# Tuning a nanobody against a sterol carrier protein

A methionine on a helix of the target sat at the centre of this binding site, ringed by nanobody side chains. The target was a putative sterol carrier protein 2 from Ciliophora.

Target sequence: MALKSEKLFEQMTPFLAEKGKDLVTKIKAVYHFQVMKTKGGEVTTWTIDLKNGNGKVVKGAEGTPDCTFILLDDDVIALANRTLNPQQAFMNGKMKIKGNMSAATKFTPDLLPIMPKL

Starting nanobody: EVQLVESGGGLVQPGGSLTLSCAASGSGFSILAMAWYRQAPGKKRELVAGIYVDGYPFYMDSVKGRFTISRDNAKNSVYLQMNSLRAEDTAVYYCTAIVKDLETGEELHYWGQGTLVTVSS

Computed backbone of the complex, before any changes:
């Protein structure tokens, strides 16, 4: 069954068409999101490249990330709709952060498209 | 192994100030973040404020503007300056740290024993 976050990451493409150049200038980092439906389950990786060009989002592990976020699919959705605080997610162990912590703090939830309530 | 020792708790009047300190000791780890949680009587433990290893601070809404967290990297210590204290700030305050074990790469979460802050006239 497809992950709920798949539409979120796909919706980032038009978001980056508008904001990507500014974000690349400001952030200059490559991110991986390692997302799973259940703990210990199959991992789906998304790459958000805000270091090169005008930014891009691709499914899969592309390049070498400056920072990798590791979390459940439901928690990605909760971060995107602002029902989960990212600092609480990290401190409570719902989200692991690997790599450059300075790059991690630059990736705020404002970079994720707001999913409309269905 | 990491040990966290809090200090600075006590009795203070409403509107008053206190500074909490937390020192991390031990070897074989790198600190990723340190934070303060608090637990009031009959309530669940809640995050208050924290600071990432790069010095980026964060605060929960209930304390934003009144509390300031800072870090002394040389001493592996964090400080919580609490101003404009209110009765609802009465709680046991716990220091916590997320660390990376340098030998295994494992992320581990450590807690202090807590320090009591009482805000009462």
């Amino acid at each position: 069954m497809a992950l709920k976050s798949e539409k979120l990451f796909e919706q980032m493409t038009p978001f980056l068409a508008e904001k990507g150049k500014d974000l690349v200038t400001k952030i200059k980092a490559v991110y991986h999101f390692q997302v799973m439906k259940t703990k210990g389950g199959e991992v789906t990786t998304w790459t958000i490249d805000l270091k090169n060009g005008n930014g891009k989002v691709v499914k899969g592990a592309e390049g070498t990330p400056d920072c990798t976020f590791i979390l459940l699919d439901d928690d990605v959705i909760a971060l995107a709709n602002r029902t989960l605080n990212p600092q609480q997610a990290f401190m409570n162990g719902k989200m692991k952060i690997k790599g450059n912590m300075s790059a991690a703090t630059k990736f705020t939830p404002d970079l994720l498209p707001i999913m409309p309530k269905l | 192994e990491v040990q966290l020792v809090e200090s600075g708790g006590g009795l203070v009047q409403p509107g008053g100030s206190l500074t909490l300190s937390c020192a991390a000791s031990g070897s074989g780890f790198s600190i990723l973040a340190m934070a303060w949680y608090r637990q009031a009587p009959g309530k669940k433990r809640e995050l208050v404020a924290g600071i990432y290893v790069d010095g980026y601070p964060f605060y929960m809404d209930s304390v934003k503007g009144r509390f300031t967290i800072s870090r002394d990297n040389a001493k592996n210590s964090v400080y919580l300056q609490m101003n404009s204290l209110r009765a609802e700030d009465t709680a046991v305050y716990y220091c916590t740290a997320i660390v990376k074990d340098l030998e295994t790469g494992e992320e581990l979460h450590y807690w202090g024993q807590g320090t009591l802050v009482t805000v009462s006239s």

All structures and binding effects here were model predictions, and experiments might show otherwise. Numbering runs sequentially along each chain rather than following an antibody scheme.

That methionine, Met91, touched the binder's Ala35, Tyr37, Leu47, Phe58 and Ile98. Nearby, the binder's CDR2 loop lay across target Phe90, Met101 and Thr105. Every mutation was in the binder, and each variant was compared with the incumbent, the best design up to that point.

Variant 1. Isoleucine 98 to phenylalanine and glutamate 107 to tyrosine, both in CDR3, were predicted to weaken binding greatly. The new phenylalanine still met target Phe90 and Met91, and the tyrosine rested on target Lys96, but binder Tyr37 lost its hydrogen bond to target Asn92. The added bulk may have shifted the interface. The starting design remained the incumbent.

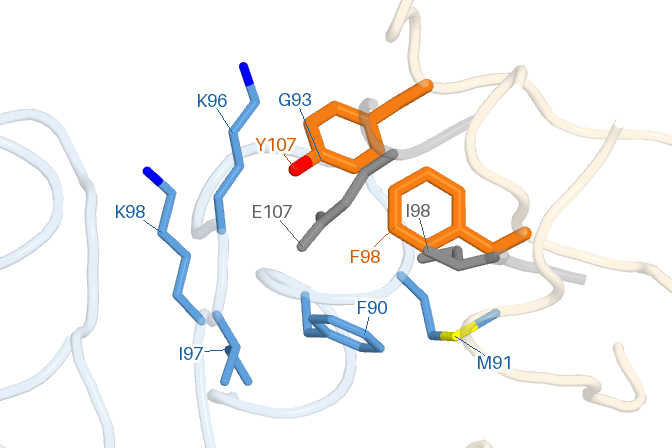
Isoleucine 98 to phenylalanine and glutamate 107 to tyrosine, with old side chains gray, new ones orange, and target residues including Phe90, Met91 and Lys96 blue. Dashes in these pictures mark polar contacts in a single prediction; the text goes by what most predictions agree on, which may be fewer bonds.

Variant 2. With aspartate 54 to glutamine in CDR2 and isoleucine 98 to phenylalanine, the modelled interaction got far weaker. Asp54 had touched target Ser102 and hydrogen-bonded to Thr105. The variant could not be placed reliably on the target, so its contacts were unknown, and it was dropped.

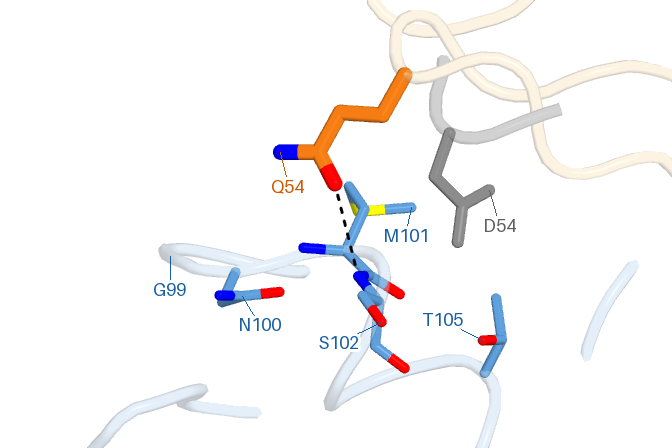
Aspartate 54 to glutamine near target Met101, Ser102 and Thr105.

Variant 3. Tyrosine 52 to isoleucine, in CDR2, was expected to give a weaker binder and was not kept. The tyrosine had spanned target Phe90, Met101 and Thr105, whereas isoleucine reached Gln87 and Phe90. Binder Asp54 and Tyr56 also let go of Thr105, suggesting that the ring had helped seat the loop.

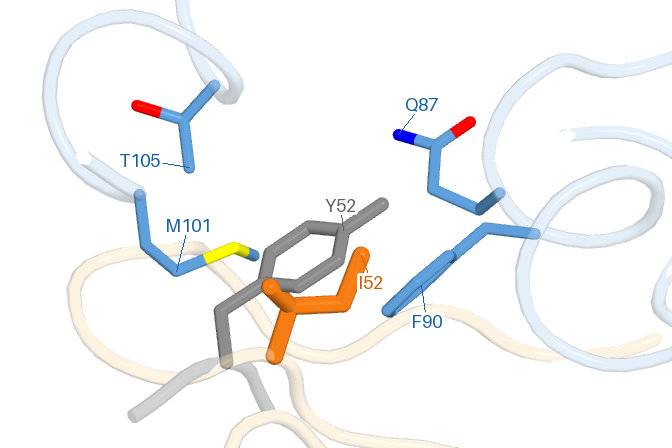
Tyrosine 52 to isoleucine among target Gln87, Phe90, Met101 and Thr105.

Variant 4. Carrying isoleucine 98 to valine and lysine 100 to arginine in CDR3, the nanobody was predicted to bind more tightly and became the incumbent. The smaller valine preserved the packing against target Phe90 and Met91. Arginine hydrogen-bonded to the backbone of target Ile97, where lysine had made no lasting contact. Either mutation could have supplied the gain.

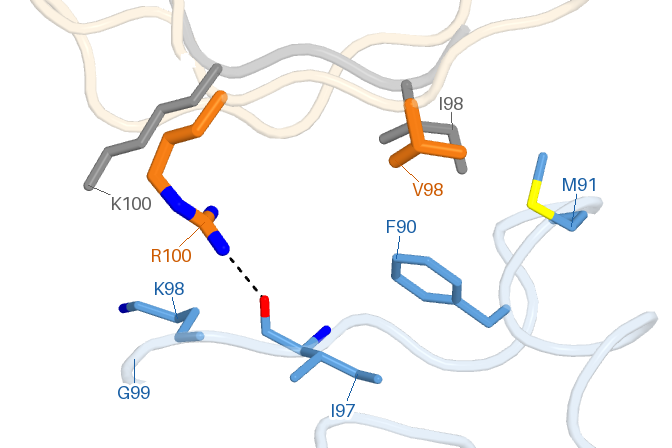
Isoleucine 98 to valine and lysine 100 to arginine beside target Phe90, Met91 and Ile97.

Variant 5. Valine 53 to serine, in CDR2, was predicted to strengthen binding and was carried forward. Valine had leaned on target Met101, which serine only grazed, so the contacts did not explain the improvement. A small polar residue may simply have suited the loop better.

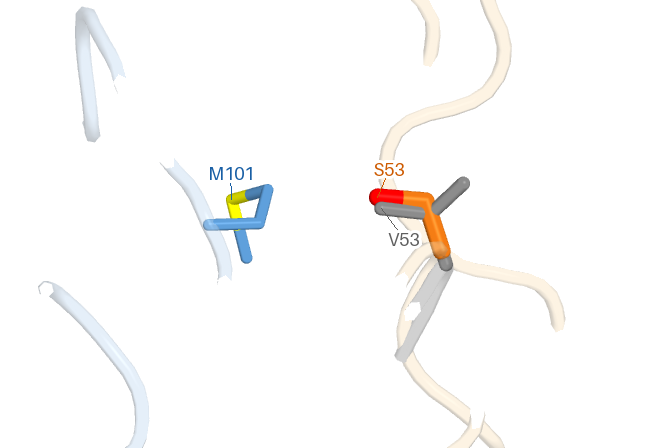
Valine 53 to serine next to target Met101.

Variant 6. Tyrosine 52 to methionine, with histidine 109 to glutamine in CDR3, left predicted binding about the same. Methionine covered target Phe90, Met101 and Thr105 as tyrosine had, and glutamine kept histidine's hydrogen bond to the backbone of target Met91. Each apparently did its predecessor's job, and the incumbent stayed.

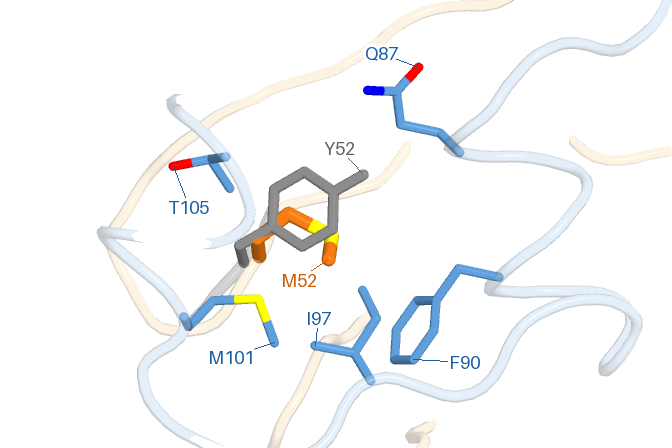
Tyrosine 52 to methionine with target Phe90, Met101 and Thr105.

Variant 7. Threonine 96 to leucine and histidine 109 to leucine, both in CDR3, were expected to make a much weaker binder. The threonine had only brushed target Met91, while the histidine had made a hydrogen bond to its backbone that a leucine side chain cannot form. No dependable structure emerged to confirm the cause, and both mutations were discarded.

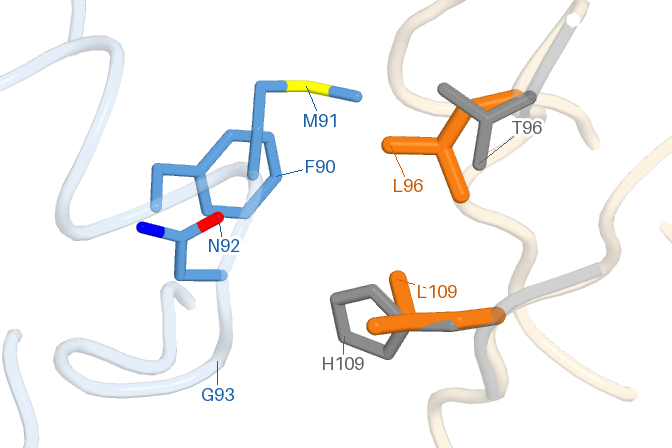
Threonine 96 to leucine and histidine 109 to leucine, laid onto the earlier design's pose near target Met91 and Asn92.

Variant 8. After phenylalanine 58 to asparagine in CDR2 and glutamate 107 to isoleucine, the modelled interaction got much weaker. Phe58 had covered target Gln87 and Met91, and in the incumbent Glu107 lay against target Lys96 and hydrogen-bonded to the Ile97 backbone. Losing either the ring or the carboxylate could have mattered, but the new arrangement was uncertain. Neither mutation was kept.

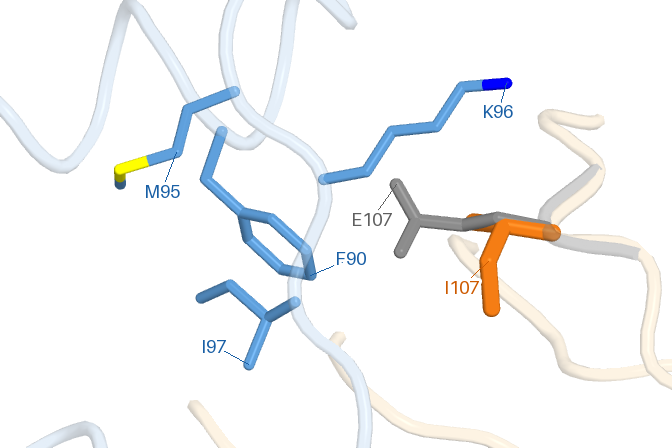
Glutamate 107 to isoleucine, superimposed on the earlier design's pose beside target Lys96 and Ile97.

Variant 9. Glutamate 107 to isoleucine plus histidine 109 to methionine was predicted to weaken binding sharply, leaving the incumbent in place. Both original side chains had hydrogen-bonded to the target backbone, at Ile97 and Met91 respectively. Nonpolar replacements plausibly left CDR3 poorly anchored, although no trustworthy placement was available to show it.

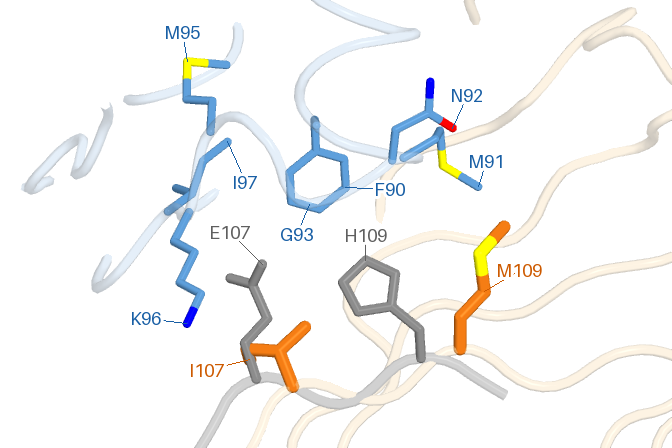
Glutamate 107 to isoleucine and histidine 109 to methionine near target Met91, Lys96 and Ile97.

Variant 10. With aspartate 54 to arginine and glutamate 107 to phenylalanine, the nanobody was predicted to bind far more weakly and was set aside. Arginine gave up aspartate's hold on target Ser102 and Thr105. Phenylalanine lay against target Lys96 and Ile97, but the Ile97 backbone lost its hydrogen bonds from binder positions 107 and 100. Packing seemed a poor exchange for these polar contacts.

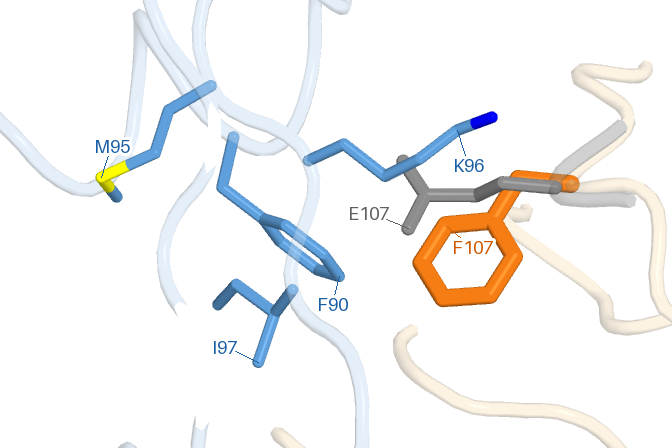
Glutamate 107 to phenylalanine beside target Lys96 and Ile97.

Variant 11. Tyrosine 52 to phenylalanine and phenylalanine 58 to serine made the modelled interaction much weaker, and the incumbent held. Phe52 retained the tyrosine's partners and added target Gln87. Ser58 hydrogen-bonded to Gln87 but no longer reached target Met91. That missing packing was the likelier cause, though neither mutation was tested alone.

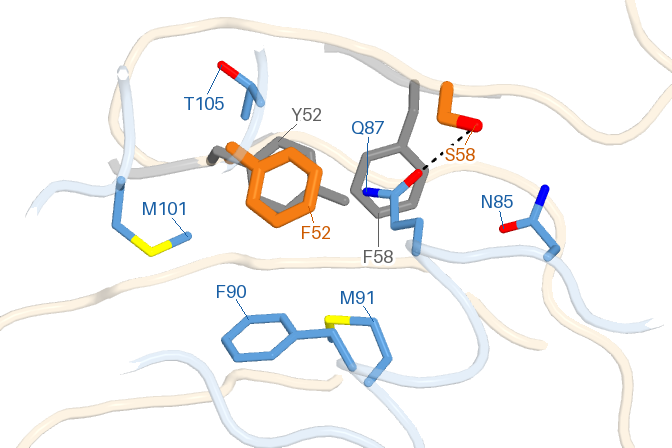
Tyrosine 52 to phenylalanine and phenylalanine 58 to serine around target Gln87, Phe90 and Met91.

Variant 12. Aspartate 54 to asparagine was predicted to leave binding essentially unchanged and was not adopted. The similarly sized amide kept the hydrogen bond to target Thr105 while losing touch with Ser102. This suggested that neither the negative charge nor the Ser102 contact was essential.

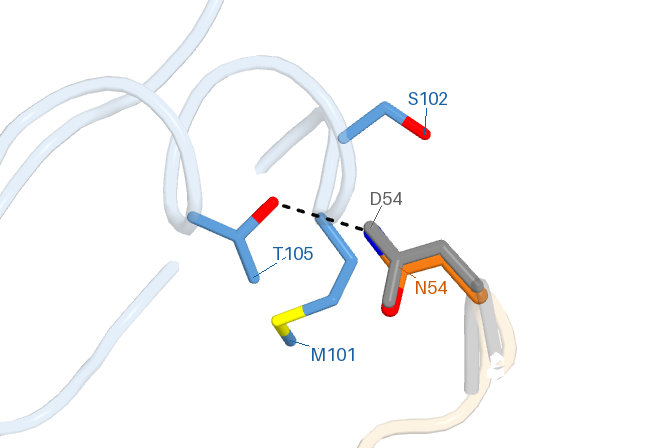
Aspartate 54 to asparagine with target Met101, Ser102 and Thr105.

Variant 13. Tyrosine 52 to lysine with aspartate 54 to glycine was expected to yield a far weaker binder. Lysine still touched target Phe90 and Met101 and hydrogen-bonded to Gln87, but neither new residue reached Thr105. A charge beside nonpolar residues and a more flexible loop may both have been costly. The pair was dropped.

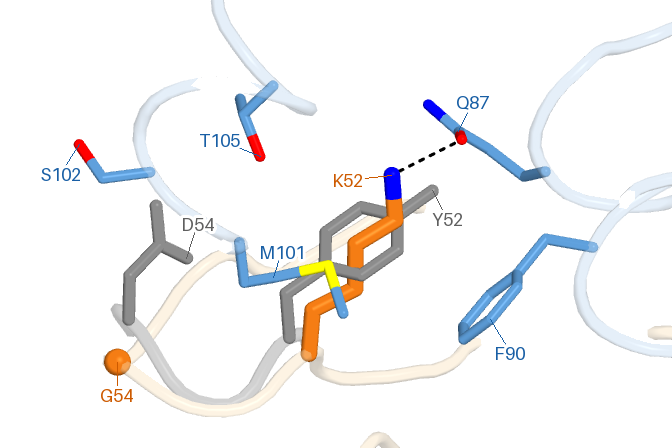
Tyrosine 52 to lysine and aspartate 54 to glycine near target Gln87, Phe90, Met101 and Thr105.

Variant 14. Tyrosine 56 to valine in CDR2 and arginine 100 to aspartate were predicted to strengthen binding, giving a new incumbent. Valine kept the contact with target Thr105, while aspartate abandoned arginine's contacts with target Ile97 and Lys98. Binder Ala33 now met target Phe90, and binder Asp54 settled against target Met101 and Thr105. Closer seating may have outweighed the lost hydrogen bond, though neither mutation could be credited alone.

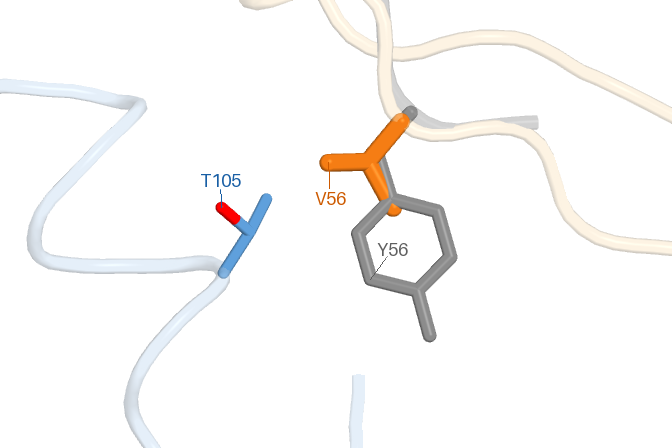
Tyrosine 56 to valine next to target Thr105.

Variant 15. Following tyrosine 52 to leucine and aspartate 100 to lysine, the modelled interaction got far weaker, so neither was retained. Leucine held target Phe90 and Met101 but fell short of Thr105 and Leu118, which the incumbent's tyrosine reached. Position 100 made no stable contact either way, although a positive charge might have been unwelcome near target Lys98.

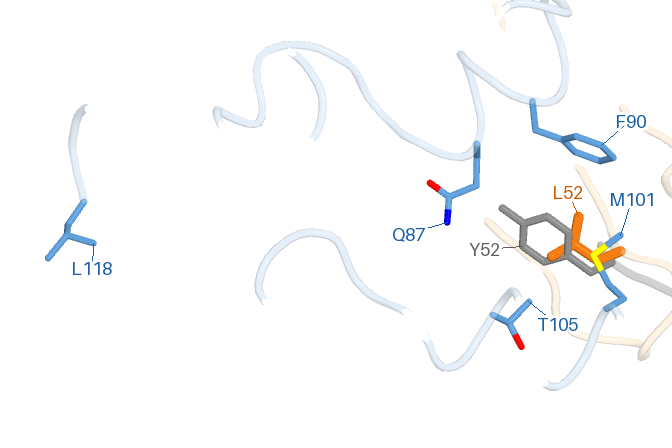
Tyrosine 52 to leucine among target Phe90, Met101, Thr105 and Leu118.

Variant 16. Leucine 32 to glutamate in CDR1 and tyrosine 52 to tryptophan were predicted to weaken binding greatly. Glutamate kept leucine's contacts with target Phe90 and Met101, probably at the price of burying a charge. Tryptophan traded target Leu118 for Ile97, and binder Ala33 and Asp54 lost packing, perhaps through crowding. The incumbent stood.

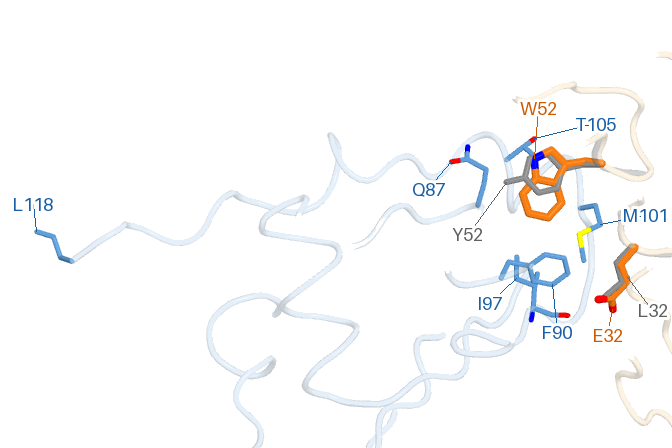
Leucine 32 to glutamate and tyrosine 52 to tryptophan around target Phe90, Ile97 and Met101.

Variant 17. With tyrosine 52 to threonine, the nanobody was predicted to bind more weakly and was passed over. Threonine touched target Met101 and Thr105 but lost Phe90 and Leu118. Like isoleucine, it appeared too short to bridge the whole patch.

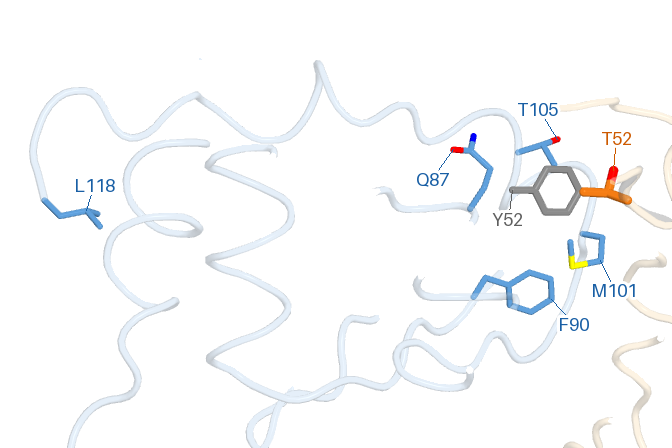
Tyrosine 52 to threonine with target Phe90, Met101, Thr105 and Leu118.

Variant 18. Valine 98 to alanine was expected to produce a weaker binder and was not kept. Alanine still met target Phe90 but lost Met91, probably leaving a gap where valine's branches had been.

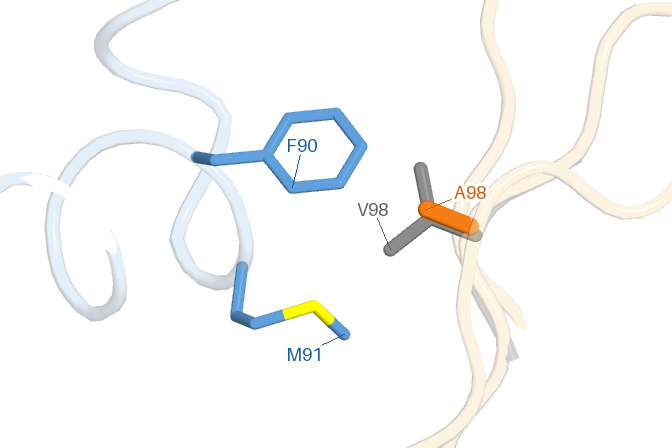
Valine 98 to alanine beside target Phe90 and Met91.

The best design overall was variant 14, which had a confidently modelled interface and was predicted to bind far more tightly than the start. Its net mutations were valine 53 to serine, tyrosine 56 to valine, isoleucine 98 to valine and lysine 100 to aspartate.

Final nanobody: EVQLVESGGGLVQPGGSLTLSCAASGSGFSILAMAWYRQAPGKKRELVAGIYSDGVPFYMDSVKGRFTISRDNAKNSVYLQMNSLRAEDTAVYYCTAVVDDLETGEELHYWGQGTLVTVSS

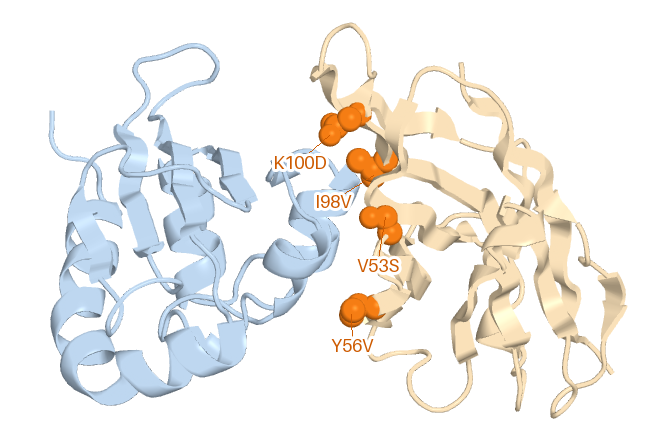
The whole final complex, with the target pale blue, the binder pale orange and side chains that differ from the start as orange spheres.

The predictions favored a well-fitted nonpolar cover for target Phe90, Met91 and Met101, supplied mainly by binder Leu32, Tyr37, Leu47, Tyr52, Phe58 and Val98. Binder position 52 did best with a long, uncharged side chain spanning the patch: tyrosine, or methionine in one paired variant. Position 98 suited valine, with alanine apparently too small and phenylalanine possibly too large. Serine was preferred to valine at 53, while Val56 and Asp100 were favored as a pair.

Around that core, the predictions favored hydrogen-bonding side chains: aspartate or asparagine at binder position 54 for target Thr105, and histidine or glutamine at 109 for the target's Met91 backbone. Glutamate at 107, beside target Lys96, also looked worth keeping. They argued against short branched residues at 52 and, on the less certain evidence of paired mutations, against hydrophobic replacements at 107 or 109, charges at 32 or 52, and removing the ring at 58.